Q: The target is a bacterial PemK/MazF family toxin from a type II toxin-antitoxin system.

Target sequence: MKRPSDIIIDDFTDINLRTVVHVPIIVVCKNTSDYPGKYTARLWDIHKKPTRFVLVKEKIEEIRRCIPPHMARFEPESIDDPVIVETWI

Starting minibinder sequence: HRRPLIFKNPEELREFFYRQYDEIEEMLRELYLRAIANGEDPKIAAIMISLRKRVAKKAMQLFRAGGPDNIAAAAIIAEALLWELGYEVIFQ

Co-folded model of the target and the binder:
Amino acid sequence: MKRPSDIIIDDFTDINLRTVVHVPIIVVCKNTSDYPGKYTARLWDIHKKPTRFVLVKEKIEEIRRCIPPHMARFEPESIDDPVIVETWI
Amino acid sequence: HRRPLIFKNPEELREFFYRQYDEIEEMLRELYLRAIANGEDPKIAAIMISLRKRVAKKAMQLFRAGGPDNIAAAAIIAEALLWELGYEVIFQ
């Protein structure tokens, strides 16, 4: 059994992310093996591997409504893992 | 342990970041190679270098946009990135 330790949250705007990680990065994916058919937004830190905090939604628009408003969206580059849809920094 | 970088203010850090941007990106590549050599998961390491390069680009965007709020935000990001590269930013 892999990765039973994710902490699924409702919204990233309810938490000051800098109290959890030093420089927050949110990586949005579609159709990962752990969440097939879903969009996920996972919290990463500039210093560390991914955190356990993940937002799971059916539609990308639902993800985007849950992103802190000061963060900027970056499109994936061609060499990125194809499940990555966008990143927010 | 970490090498100090001493600045008067975030504007001096901005000028350093502009001047050294190509070197900073090369050092990020070296950090990635070191992670691989240390046995870290190559898929995670590849994602981390991609994310850190985007962080560097975000810092540059904020520095170029200018104004005290953008420069302060960029400085926080730049300090964190430089910390990973072995430097401690100090404002005197």

A: All structures and outcomes here are computed predictions, plausible but unconfirmed by measurement.

Q: What does p.Ala80Tyr do in the binder's third helix?

A: It is predicted to weaken binding severely. Ala80 rests against the target's Ile46, and with tyrosine there is no reliable bound arrangement. The ring probably cannot fit where a methyl group sat.

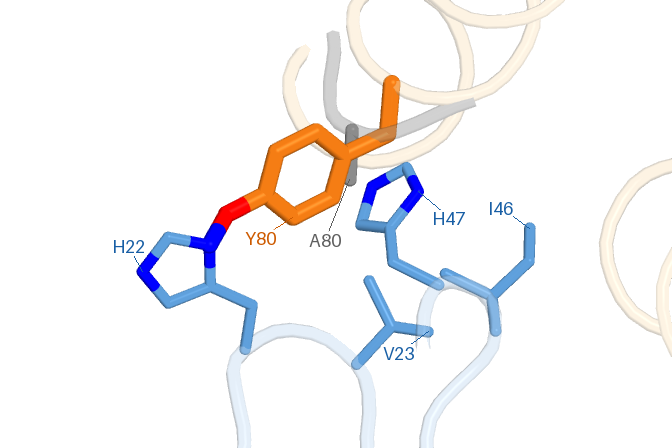
Mutation p.Ala80Tyr, with the old side chain gray, the new one orange, and target residues His22, Val23, Ile46 and His47 blue. In every panel, a dashed line is a polar contact in that particular model; the text follows the consensus of the predictions, so the two can differ.

Q: And p.Lys43Arg, in the second helix?

A: The prediction is essentially unchanged. Either positive side chain forms a salt bridge with the target's Asp81, and Lys43 stays.

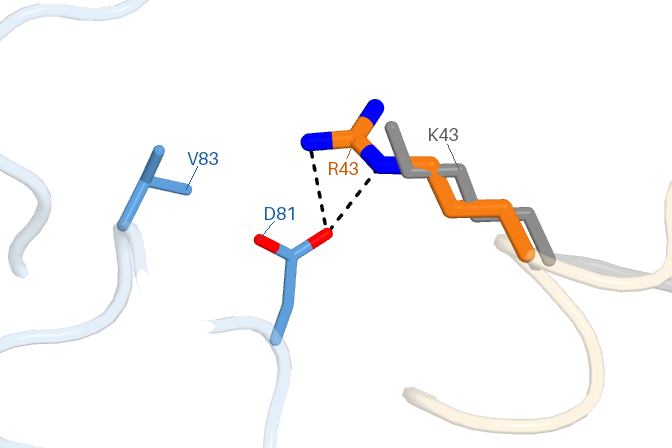
Mutation p.Lys43Arg beside target Asp81 and Val83.

Q: How does p.Glu84Gln fare in the third helix?

A: It comes out behind in the prediction. Glutamine, like glutamate, lies against the target's His47 and hydrogen-bonds to it, but binder Ala80 loses touch with target Ile46. The negative charge may make glutamate the better partner for histidine.

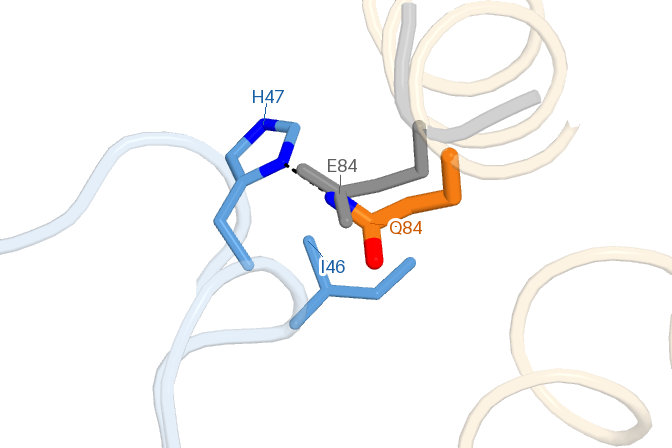
Mutation p.Glu84Gln beside target Ile46 and His47.

Q: What about p.Glu84Arg?

A: This variant underperforms in silico. Arginine only grazes the target's His47 and loses the hydrogen bond, which a new contact between binder Ile44 and target Trp44 apparently cannot offset.

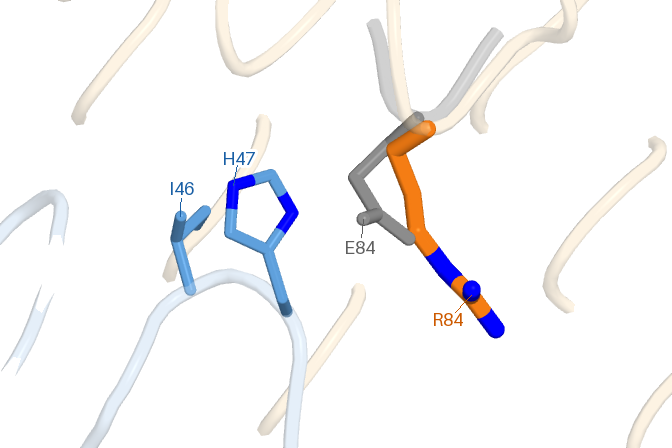
Mutation p.Glu84Arg near target Ile46 and His47.

Q: What happens with p.Ser50Arg and p.Lys58Gly together in the second helix?

A: The pair is predicted to impair binding greatly. In the starting design, Ser50 hydrogen-bonds to target Asp80, while Lys58 lies along target Phe74 and Ile89 and bonds to the latter's backbone. The variant has no dependable placement on the target. Arginine may crowd its site, and glycine removes a side chain and can loosen a helix, but their effects cannot be separated.

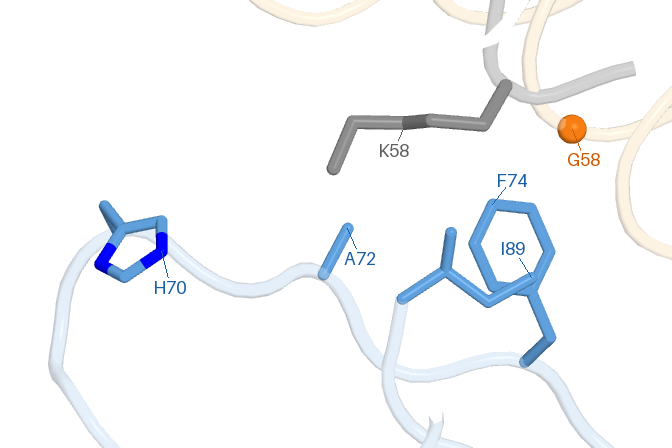
Mutation p.Lys58Gly with target His70, Ala72, Phe74 and Ile89.

Q: And p.Val55Ala, in the same helix?

A: It is a better predicted binder and becomes the best design so far. Valine touches the target's Ile25, Ile46 and Ile89, whereas alanine here reaches only Ile46. Lost contacts do not explain a gain, but perhaps the branched valine crowds this hydrophobic patch. Alanine also suits a helix better.

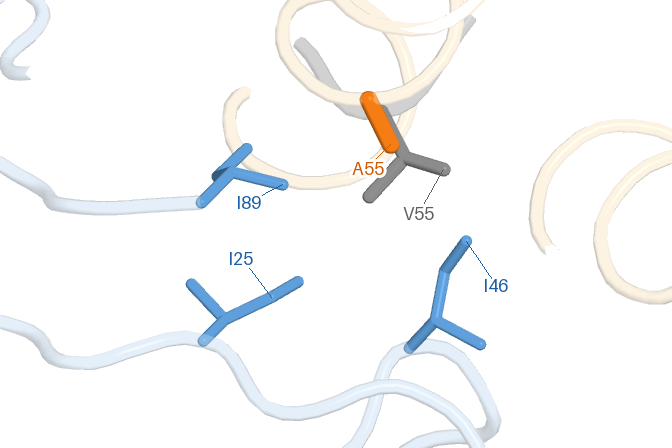
Mutation p.Val55Ala among target Ile25, Ile46 and Ile89.

Q: With Ala55 carried forward, what do the nearby p.Arg52Glu and p.Arg54Tyr do together?

A: They leave predicted binding about level, and neither is kept. Position 52 trades hydrogen bonds to the backbone of target Ile46 and His47 for simple contact with Ile46. Tyr54 stays against target Phe74 and replaces a salt bridge to Asp80 with a hydrogen bond. Elsewhere, binder Lys53 gains a salt bridge to target Glu77, while binder Met48 and Ala55 lose contacts, so gains and losses may cancel.

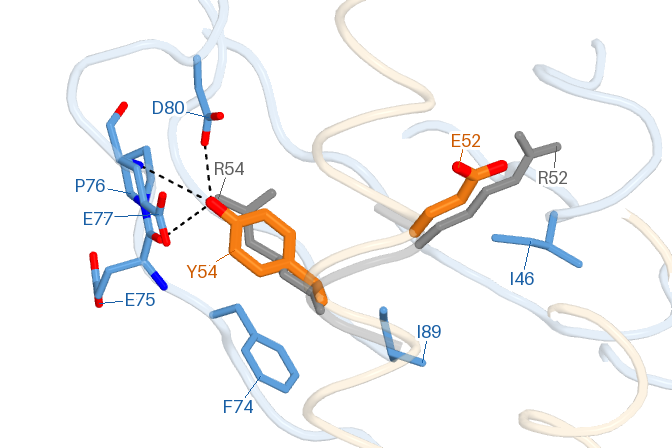
Mutations p.Arg52Glu and p.Arg54Tyr with target residues including Ile46, Phe74, Glu77 and Asp80.

Q: What about p.Arg54Lys alone?

A: It comes out far ahead in the prediction and is carried forward. Lysine preserves the salt bridge to target Asp80 and the contact with Phe74. It gives up touching target Pro76 and hydrogen-bonding to Thr87 and the Glu75 backbone, settling against Thr87 instead. Binder Lys58 also reaches target Ala72. The slimmer tip may fit more comfortably than arginine's broad one.

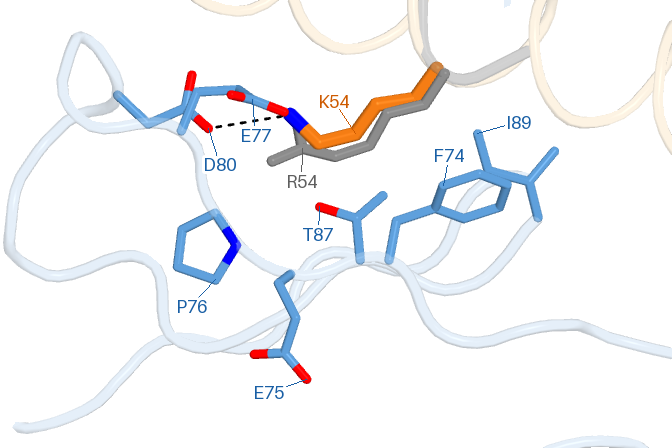
Mutation p.Arg54Lys near target Phe74, Glu75, Asp80 and Thr87.

Q: How does p.Lys54Glu compare?

A: It is a poorer predicted binder than the best design so far. Glutamate touches target Phe74 and hydrogen-bonds to Thr87, but the salt bridge disappears. Its negative charge is probably repelled by the target's Asp80.

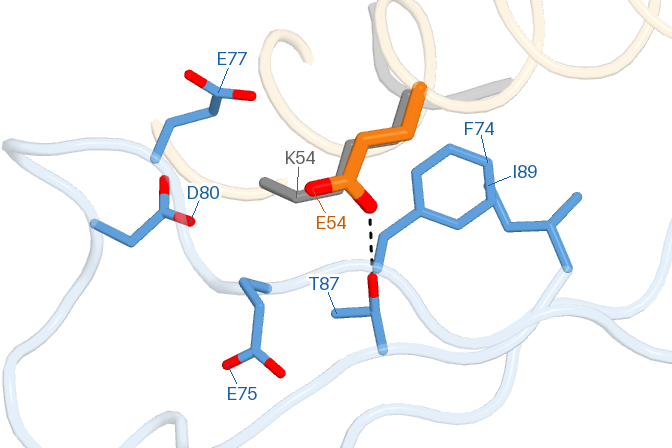
Mutation p.Lys54Glu near target Phe74, Glu77, Asp80 and Thr87.

Q: What does p.Ile47Met do, earlier in the second helix?

A: It makes little difference in silico and is not adopted here. Methionine maintains the hydrophobic contact with target Trp44 and extends to Ile84, without evident benefit.

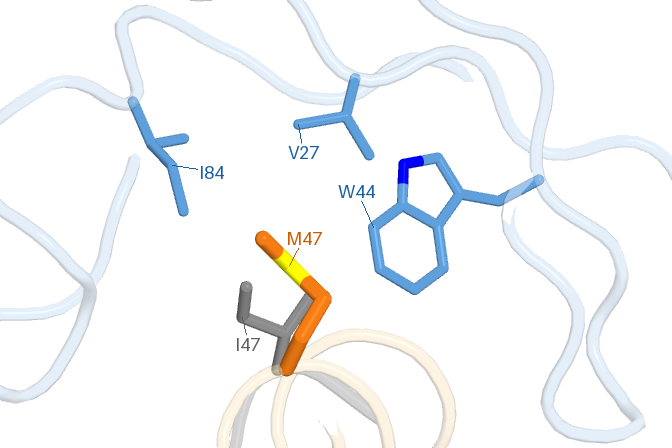
Mutation p.Ile47Met with target Val27, Trp44 and Ile84.

Q: And p.Lys54Tyr with p.Gln61Phe, farther along that helix?

A: Together they are predicted to weaken binding. Tyr54 adds hydrogen bonds to the backbone of target Glu75 and Glu77, but its link to Asp80 is now an ordinary hydrogen bond, and binder Lys58 leaves target Ala72. Gln61 only brushes target Phe74, and Phe61 finds no lasting partner. Bulk at 54 could be responsible, though neither mutation is isolated.

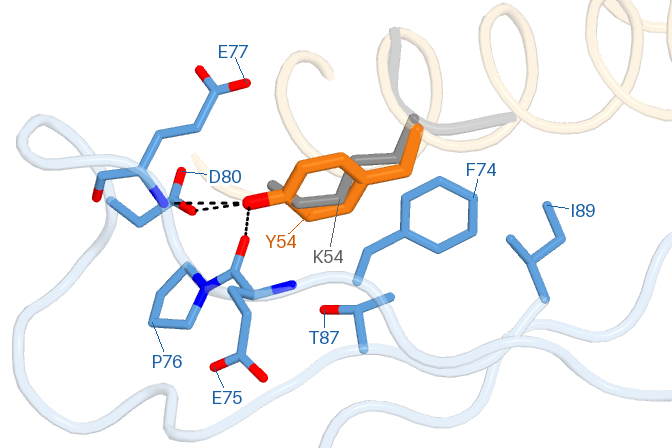
Mutation p.Lys54Tyr near target Phe74, Glu75, Glu77 and Asp80.

Q: How does p.Ile76Val fare in the third helix?

A: The prediction hardly moves, so Ile76 stays. Both side chains lean on the target's Arg18, suggesting that isoleucine's extra carbon is dispensable.

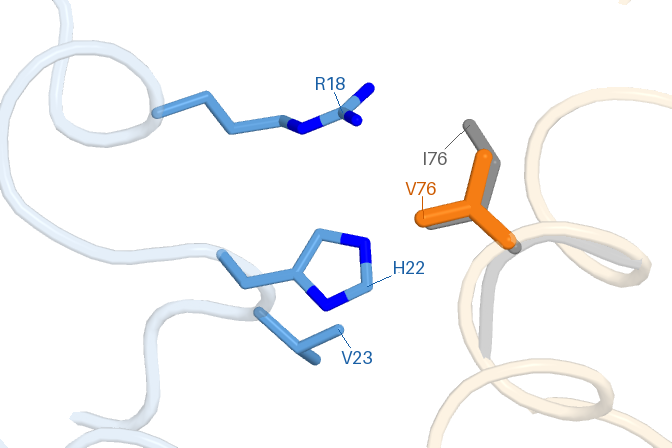
Mutation p.Ile76Val beside target Arg18, His22 and Val23.

Q: What about p.Lys54Met?

A: It roughly ties with the best design so far in silico, and Lys54 remains. Methionine lies against target Phe74 and Thr87 as lysine does, but has no salt bridge to Asp80. This suggests that a slender, flexible chain matters more here than positive charge, provided it is not acidic.

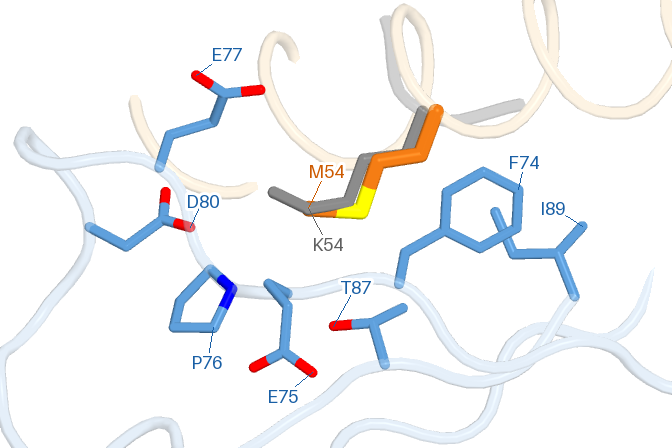
Mutation p.Lys54Met near target Phe74, Asp80 and Thr87.

Q: And p.Arg52Leu?

A: The mutation is predicted to impair binding. Leucine touches target Ile46 but cannot supply arginine's hydrogen bond to its backbone. Binder Leu81 also loses target Ile46, and binder Lys58 loses target Ala72. The missing bond may not be the whole reason, since Glu52 also lacks it and is tolerated alongside Tyr54.

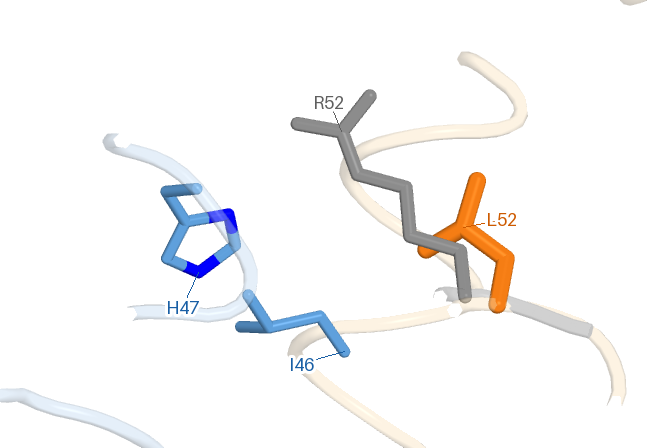
Mutation p.Arg52Leu beside target Ile46 and His47.

Q: What does p.Ala55Ser do?

A: Predicted binding is much the same, and Ala55 stays. In the best design so far, alanine touches target Ile46 and Ile89, while serine meets only Ile46. Small size seems to be what counts.

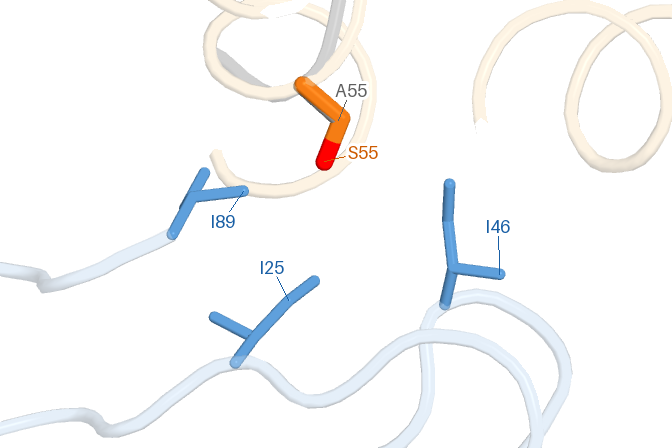
Mutation p.Ala55Ser among target Ile25, Ile46 and Ile89.

Q: What if p.Arg52Leu is paired with p.Lys58Tyr?

A: That variant falls far behind in the prediction. Leu52 again lacks the bond to target Ile46. Tyr58 still covers target Ala72, Phe74 and Ile89 but loses the hydrogen bond to the Ile89 backbone. Since p.Arg52Leu alone costs less, tyrosine probably adds harm, perhaps through that lost bond.

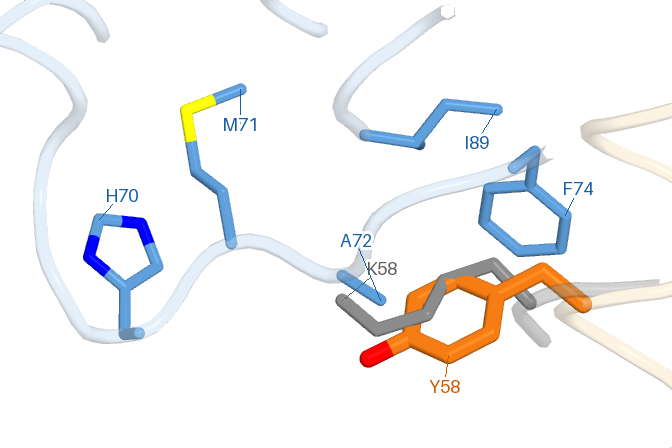
Mutation p.Lys58Tyr with target Ala72, Phe74 and Ile89.

Q: And p.Ile47Met with p.Lys58Arg?

A: This variant outperforms the best design so far in silico, and both mutations are kept. Met47 again spans target Trp44 and Ile84. Arg58 retains lysine's contacts and adds a hydrogen bond to the backbone of target His70. Because p.Ile47Met alone is neutral, arginine is the likelier source of the gain, its forked tip bridging separate stretches of backbone, though the mutations could cooperate.

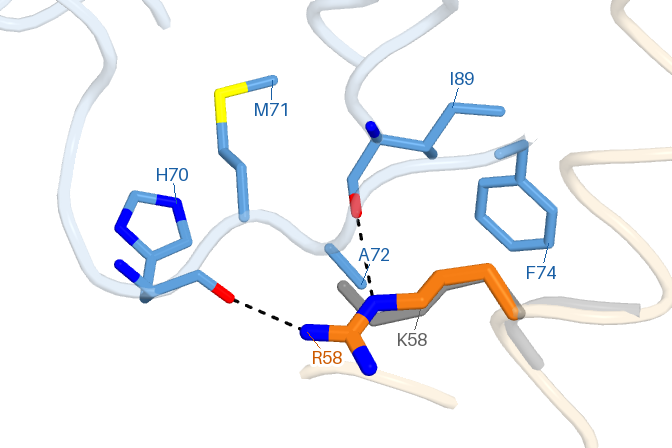
Mutation p.Lys58Arg with target His70, Ala72, Phe74 and Ile89.

Q: Which design is best overall?

A: The one carrying p.Ile47Met, p.Arg54Lys, p.Val55Ala and p.Lys58Arg, a far better predicted binder than the start.

Final sequence: HRRPLIFKNPEELREFFYRQYDEIEEMLRELYLRAIANGEDPKIAAMMISLRKKAAKRAMQLFRAGGPDNIAAAAIIAEALLWELGYEVIFQ

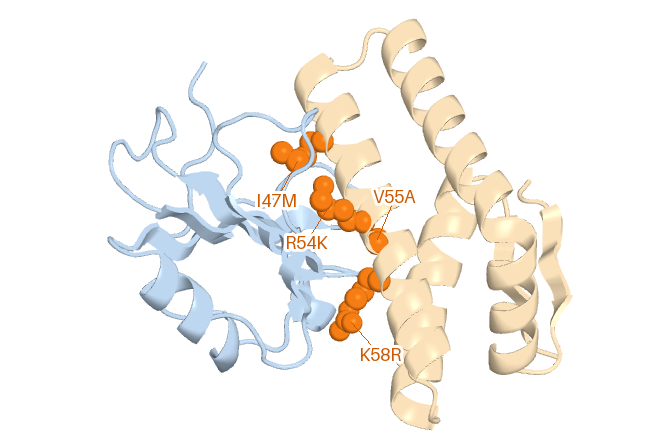
The final complex, with the target pale blue, the binder pale orange, and side chains that differ from the start as orange spheres.

Q: What does this target want from a binder?

A: The predictions favor a hydrophobic core with polar anchors around it. On the binder's second helix, methionine or isoleucine at 47, Met48 and Leu51 cover the target's patch around Trp44. Position 54 does best with slender lysine or methionine against target Phe74 and Thr87, and 55 with small alanine or serine. Arginines at 52 and 58 bond to the target's backbone, and Ser50 to its Asp80. On the third helix, Ala80 and Leu81 meet target Ile46, Trp83 and Glu84 engage target His47, and isoleucine or valine at 76 rests on target Arg18.

The predictions disfavor a bulky ring at 80, valine at 55, arginine or glutamate at 54, leucine at 52, and glutamine or arginine at 84. Tyrosine at 54, glycine or tyrosine at 58 and arginine at 50 also look risky, though that evidence comes only from paired mutations.